The binder covers a patch of mitochondrial glutaredoxin-2 from Podocopida that takes in the loop leading into the Cys-Pro-Tyr-Cys active-site motif, the start of the following helix, and a neighbouring polar loop. All structures and outcomes here come from computer prediction, and none has been measured in an experiment.

The target sequence is MGTASSQLDPEVTEKVSRDVNDLISKHRVVIFAKNICPYCHMAKNVFIEMNEAYHWVDLSKRPDGREMQYFLADLTGQSTVPRVFVNGKCIGGGQETQELYKKGILQNLLNQS

The starting design, a 71-residue helical minibinder, is GEREELFARERERLIPIFYELMKDGGQAEGDAFQDRMDEEAGFDEVAQMRMLAAFVMRMYRRRLRRRAAAQ

Folding the sequences together gives this model.
Amino acid sequence: MGTASSQLDPEVTEKVSRDVNDLISKHRVVIFAKNICPYCHMAKNVFIEMNEAYHWVDLSKRPDGREMQYFLADLTGQSTVPRVFVNGKCIGGGQETQELYKKGILQNLLNQS
Amino acid sequence: GEREELFARERERLIPIFYELMKDGGQAEGDAFQDRMDEEAGFDEVAQMRMLAAFVMRMYRRRLRRRAAAQ
């Protein structure tokens, strides 16, 4: 009678949590994305324009991509891609990234440590 | 392989057109489309590409109709 073993599995949830936390702590910029998503590429292009290194995580290529997207939704309050992290903090999606860049705020966020 | 290359080529063709259409008054529709693609296609890249191509074509045809009507 329990839930499906692929959903809310504590072992999978714990691994996904560790993986996300490791990624956002190791890289100044992490973009959780789907490769076909235009707004994901909008976020990426901001960092390319700034000559800023970024780590691209294609959820569509991960066997745990659905669980990871669910965890990111729980963590950030938003289920959509992209989810963009700078210095371990979620700054939003593609449009938010572009707005922060246009306002000069993103440059300040990248320089915080 | 050859399928991955074809997908990359189509993505590279369609995304710039998507951006042009959004700048030409389609931003609300583009935002809604992104939500629908995540919801309906999920992690199926073939479905994602099909939806993107269909959306771009629909918005492009609408733009042509508007320009013809405004001449």
């Amino acid at each position: 009678m329990g839930t499906a073993s692929s959903q809310l599995d504590p072992e999978v949830t714990e691994k996904v949590s560790r993986d996300v936390n490791d990624l956002i702590s190791k890289h100044r910029v992490v973009i959780f994305a789907k490769n076909i998503c235009p707004y994901c590429h909008m976020a990426k292009n901001v960092f390319i324009e700034m000559n800023e290194a970024y780590h691209w995580v294609d959820l569509s290529k991960r066997p745990d991509g659905r669980e990871m997207q669910y965890f990111l939704a729980d963590l950030t309050g938003q289920s959509t891609v992209p989810r963009v992290f700078v210095n371990g903090k979620c700054i939003g999606g593609g449009q938010e990234t572009q707005e922060l860049y246009k306002k000069g705020i993103l440059q300040n966020l990248l320089n915080q440590s | 392989g050859e399928r991955e290359e074809l997908f990359a080529r189509e993505r590279e063709r369609l995304i710039p057109i998507f951006y042009e259409l959004m700048k030409d008054g389609g931003q609300a529709e583009g935002d809604a489309f992104q939500d629908r693609m995540d919801e309906e296609a999920g992690f199926d890249e073939v479905a994602q590409m099909r939806m993107l191509a269909a959306f771009v074509m629909r918005m492009y045809r609408r733009r042509l109709r508007r320009r013809a009507a405004a001449q």

Every replacement is in the binder. Each mutant is made from, and compared with, the working design, meaning the best one up to that point.

The first mutant is D38->N/E45->L. D38 forms a salt bridge with target K34, while E45 rests against target S60, near the like charge of target D58. The pair is expected to reduce affinity, and the mutant has no reliably modelled pose. Losing the salt bridge may matter, but the two effects cannot be separated.

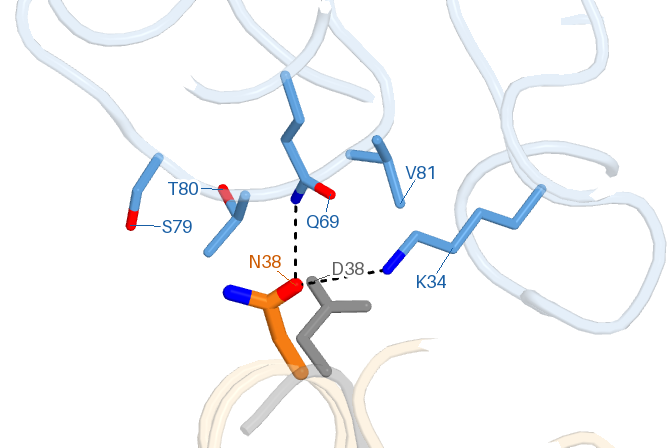
D38->N near target K34, Q69 and V81, with the old side chain gray, the new one orange and the target's residues blue. Throughout, dashed lines are the polar contacts of just the one model drawn; the text follows the consensus of the predictions, so the two can differ.

M37->P/L52->F changes a methionine touching target C37 and a leucine touching target I36 and P38. Affinity is expected to fall sharply, and the binder cannot be placed with confidence. Proline may disrupt helix 2, or phenylalanine may crowd the interface.

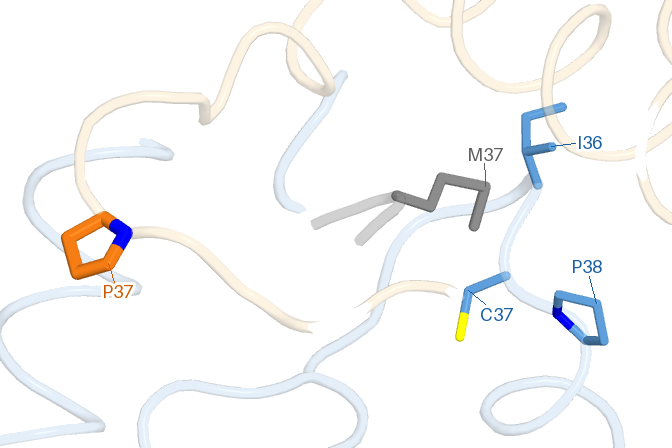
M37->P, laid onto the earlier design's pose, with target I36, C37 and P38.

I15->F alters a helix 1 residue lying against target P38 and H41. This is expected to enhance affinity greatly, and the mutant becomes the working design. The ring keeps both contacts and reaches target I36 and C37, while binder M49 also meets I36. A broad, flat side chain probably covers this largely nonpolar ridge more fully.

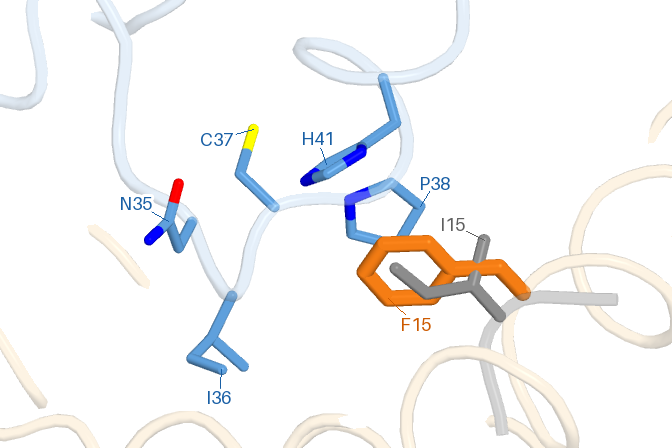
I15->F with target I36, C37, P38 and H41.

In F18->L/F43->Y, the first phenylalanine contacts target P38 and Y39. The second, in a binder loop, lies among target K34, L59, S60, G65, R66 and Q69. A large reduction in affinity is expected, and no dependable pose emerges. Either the lost ring at 18 or the added hydroxyl at 43 could be responsible.

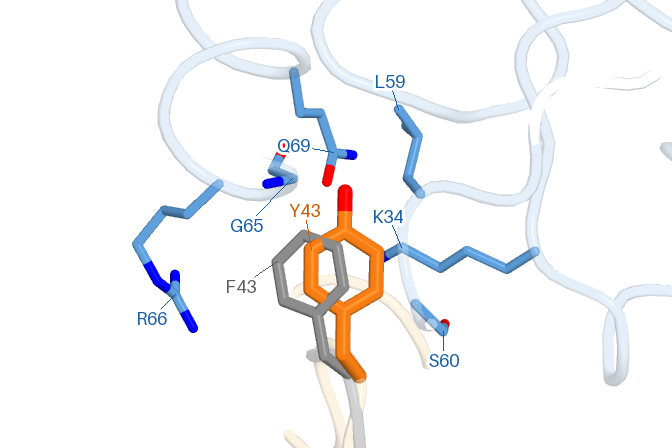
F43->Y, laid onto the earlier design's pose, with target K34, L59, S60 and R66.

G30->Q adds a side chain where helix 2 only grazes target Y39. It is expected to reduce affinity. The glutamine does lie against Y39, and binder Q34 and L52 gain contacts, but F15 leaves target C37, E45 leaves target I36, and Y19 loses its hydrogen bond to the backbone of target M42. The new contacts may not repay that rearrangement.

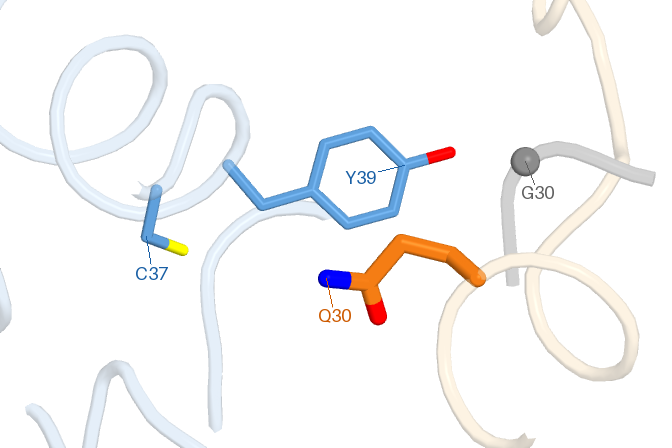
G30->Q with target C37 and Y39.

E45->D shortens a helix 3 residue that now touches target I36 and forms a salt bridge with target K61, still near target D58. Lower affinity is expected. Aspartate keeps the I36 contact but loses the salt bridge, suggesting that reach matters as well as charge. The hydrogen bond from binder Y19 to target M42 also goes.

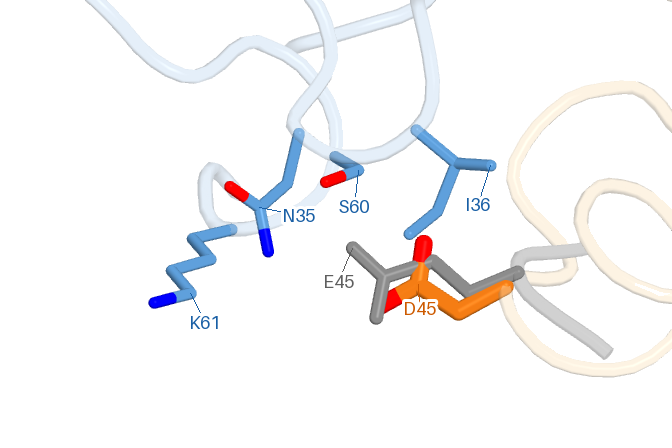
E45->D with target I36, S60 and K61.

F15->V puts a small branched side chain in place of the ring spanning target I36, C37, P38 and H41. This is expected to reduce affinity greatly, and the pose becomes uncertain. Valine and isoleucine both trail phenylalanine here, so the position seems to need a large nonpolar surface.

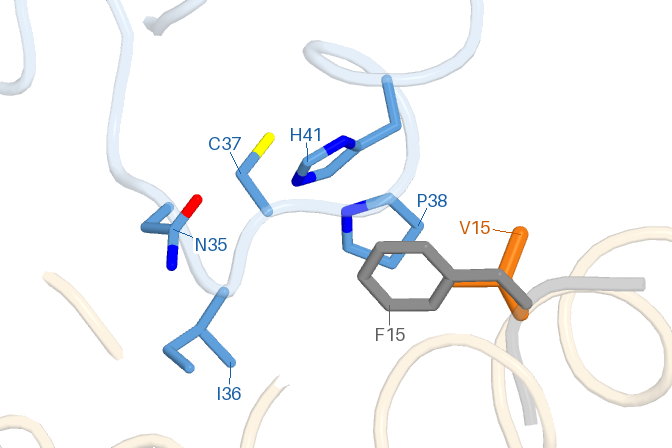
F15->V with target I36, C37, P38 and H41.

Q34->F replaces a helix 2 glutamine that touches target Y39 and hydrogen-bonds to the backbone of target V81. Affinity is expected to stay about the same, and the working design is kept. The ring meets target P38 instead, while binder L52 shifts from P38 to I36 and Y19 and E45 each lose a contact. Gains and losses may cancel.

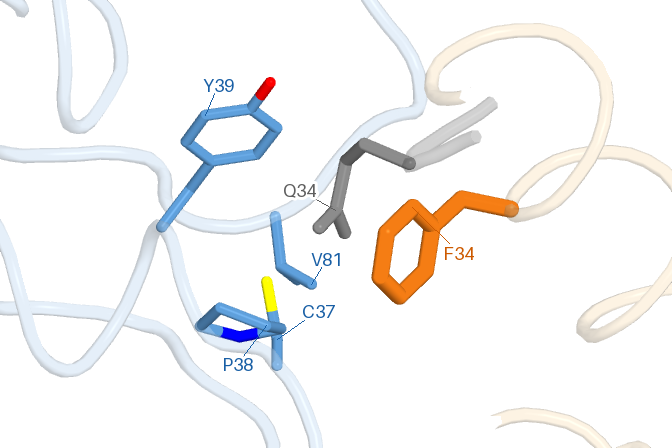
Q34->F with target P38, Y39 and V81.

M37->L changes a residue that now only brushes target I36, C37 and P38. Little change in affinity is expected, so it is not adopted. Leucine just skims I36, consistent with a minor role for this side chain. Binder Y19 again loses its hydrogen bond to target M42, which appears dispensable.

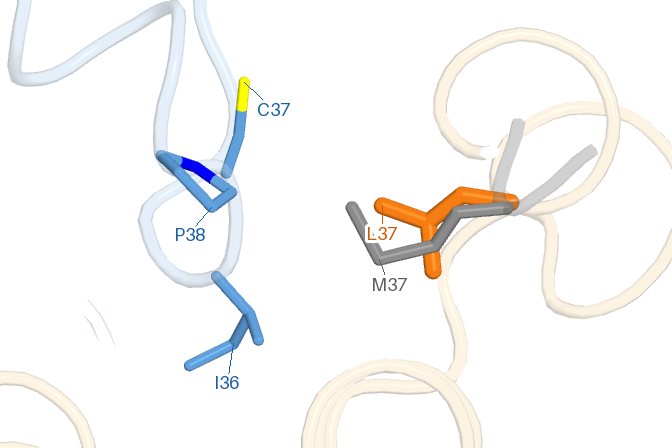
M37->L with target I36, C37 and P38.

M37->I/F43->S changes that same lightly engaged methionine together with the phenylalanine lying among target K34, L59, S60, G65, R66 and Q69. The combination is expected to reduce affinity. Isoleucine settles against target I36, but serine holds no lasting contact. Binder F15 slips off target I36 and C37, and E45 off I36. Serine may be too short to hold the loop against the target, though this mutant does not isolate it.

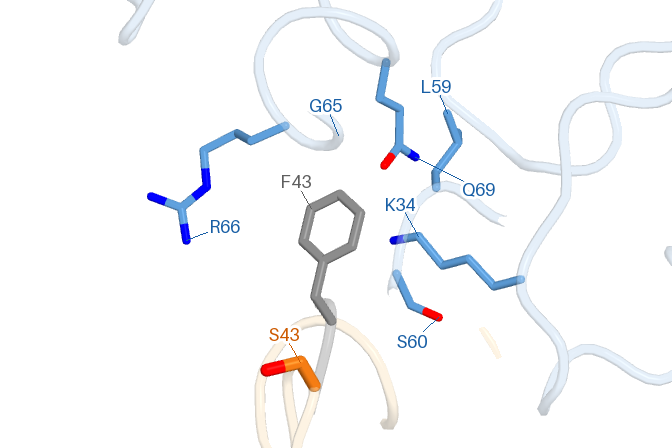
F43->S with target K34, L59, S60 and R66.

Y19->F/G30->Y removes a hydroxyl at one site and adds a ring at another. Y19 touches target P38 and M42 and hydrogen-bonds to their backbone, while G30 scarcely reaches target Y39. Together they are expected to enhance affinity, and both enter the working design. F19 contacts P38, Y39 and M42, Y30 lies against Y39, and binder Q27 gains a hydrogen bond to Y39. Surrounding the target tyrosine with rings may succeed where glutamine at 30 does not, but neither replacement can take the credit alone.

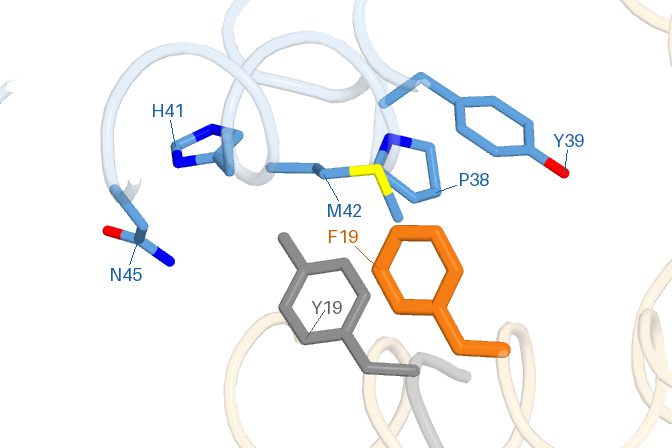
Y19->F with target P38, Y39 and M42.

Q34->M replaces a glutamine that now rests on target T80. Enhanced affinity is expected, and the methionine is carried forward. It makes only glancing contact with target K34, I36, C37 and V81, and binder D38 loses a hydrogen bond to target Q69, so the contacts do not explain the gain. A flexible nonpolar chain may fit better than an amide or a rigid ring, although phenylalanine was tried in an earlier design.

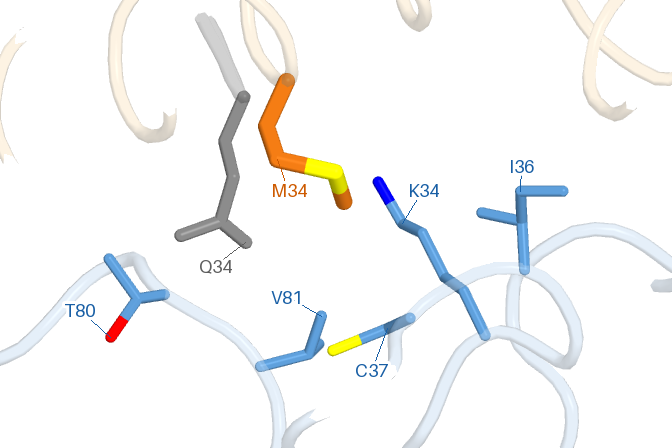
Q34->M with target K34, I36, C37 and V81.

Q27->M exchanges the helix 2 glutamine that hydrogen-bonds to target Y39. Affinity is expected to hold steady, and the working design stands. Methionine leans on the same tyrosine, so nonpolar contact may substitute for the hydrogen bond.

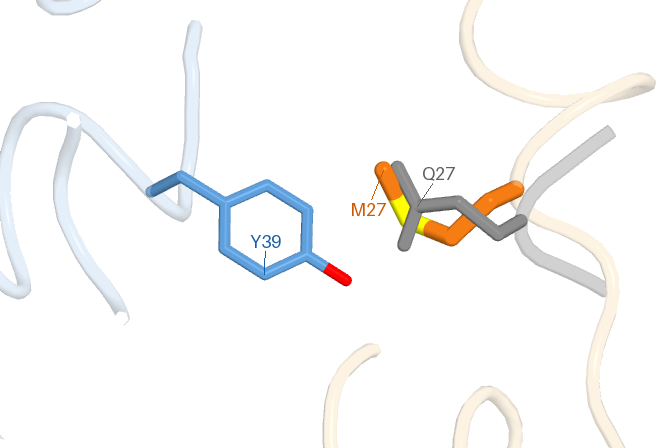
Q27->M with target Y39.

F19->D puts a carboxylate where the ring contacts target P38, Y39 and M42. A steep drop in affinity is expected. Aspartate keeps no stable contact with the target. A short, charged group probably suits this nonpolar patch far less than tyrosine or phenylalanine does.

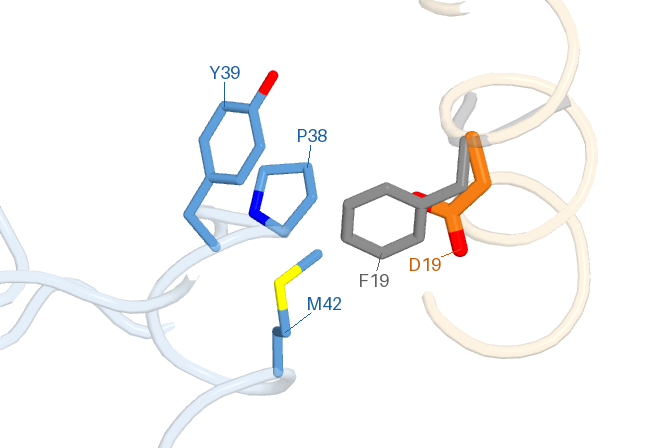
F19->D with target P38, Y39 and M42.

M37->I, this time alone, changes a methionine that now touches target I36. The expected affinity is essentially unchanged, and methionine stays. Isoleucine keeps that contact, although binder F15 leaves target C37 and Q27 loses its hydrogen bond. This tolerance points to serine as the likelier cause of the decline with M37->I/F43->S, though the surrounding design has since changed.

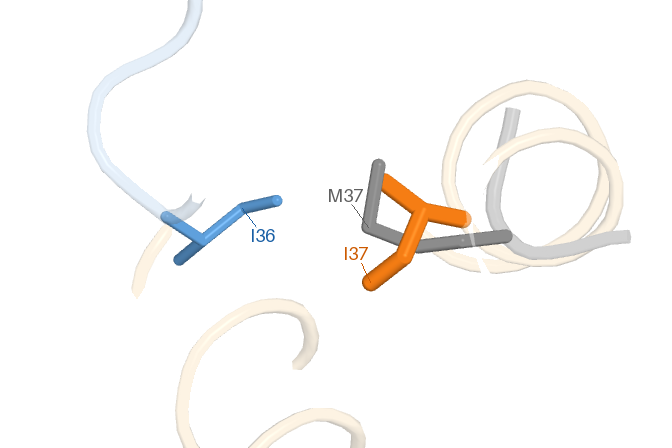
M37->I with target I36.

F33->L alters a helix 2 residue with no persistent target contact. No real effect on affinity is expected, and it is not kept. Leucine also stays clear of the target, which probably explains the tolerance. Binder E45 loses its salt bridge to target K61 but also its proximity to target D58, changes that may offset each other.

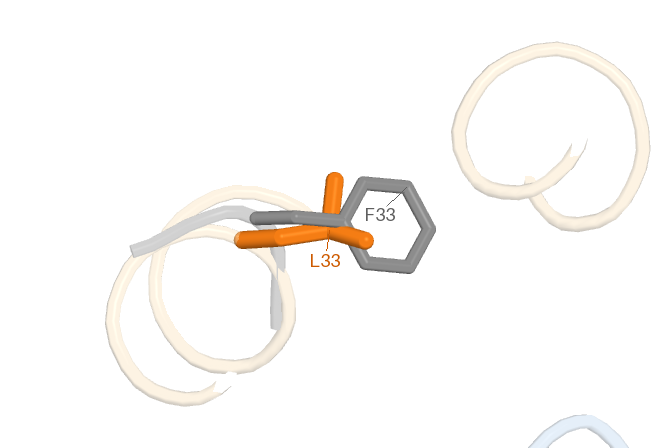
F33->L, with no target residue close enough to be drawn.

F43->Q replaces the loop phenylalanine, which now lies against target S60, R62 and P63. Affinity is expected to remain similar, so the working design is retained. Glutamine keeps the S60 contact and hydrogen-bonds to the backbone of R62. In this pose, a polar side chain with enough reach can apparently stand in for the ring.

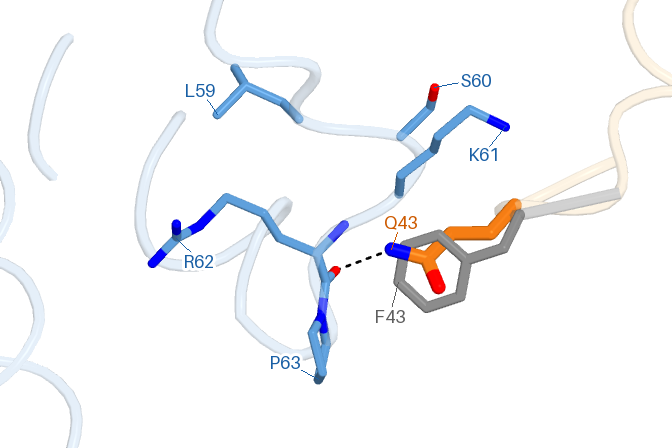
F43->Q with target S60, R62 and P63.

The best design overall carries I15->F/Y19->F/G30->Y/Q34->M. It has a confidently modelled interface and is expected to bind with much higher affinity than the starting design.

Its sequence is GEREELFARERERLFPIFFELMKDGGQAEYDAFMDRMDEEAGFDEVAQMRMLAAFVMRMYRRRLRRRAAAQ

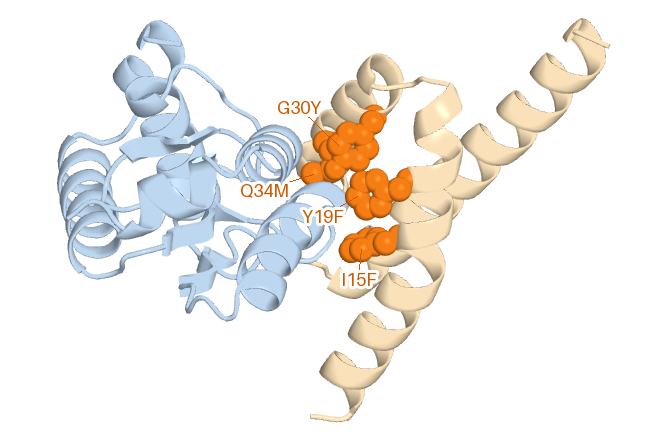
The whole final complex, with the target pale blue, the binder pale orange and the side chains that differ from the start as orange spheres.

The predictions favor aromatic cover over the target surface from I36 to M42. Binder position 15 needs a large ring, with phenylalanine spanning target I36, C37, P38 and H41. Binder F18, F19 and Y30 gather around target P38 and Y39, though the evidence for F18 and Y30 comes from paired replacements. Methionine is favored at binder position 34. Methionine, leucine or isoleucine serves at 37, which joins binder Q48, M49 and L52 around target I36.

At the polar edge, the predictions favor keeping binder D38, which pairs with target K34, and glutamate at 45, which can reach target K61. Binder position 43 accepts phenylalanine or glutamine, and 27 and 33 also have some latitude. The replacements to avoid are valine at 15, aspartate at 19 or 45, and glutamine at 30. Proline at 37 and serine at 43 are also suspect, although each is tested only alongside another replacement.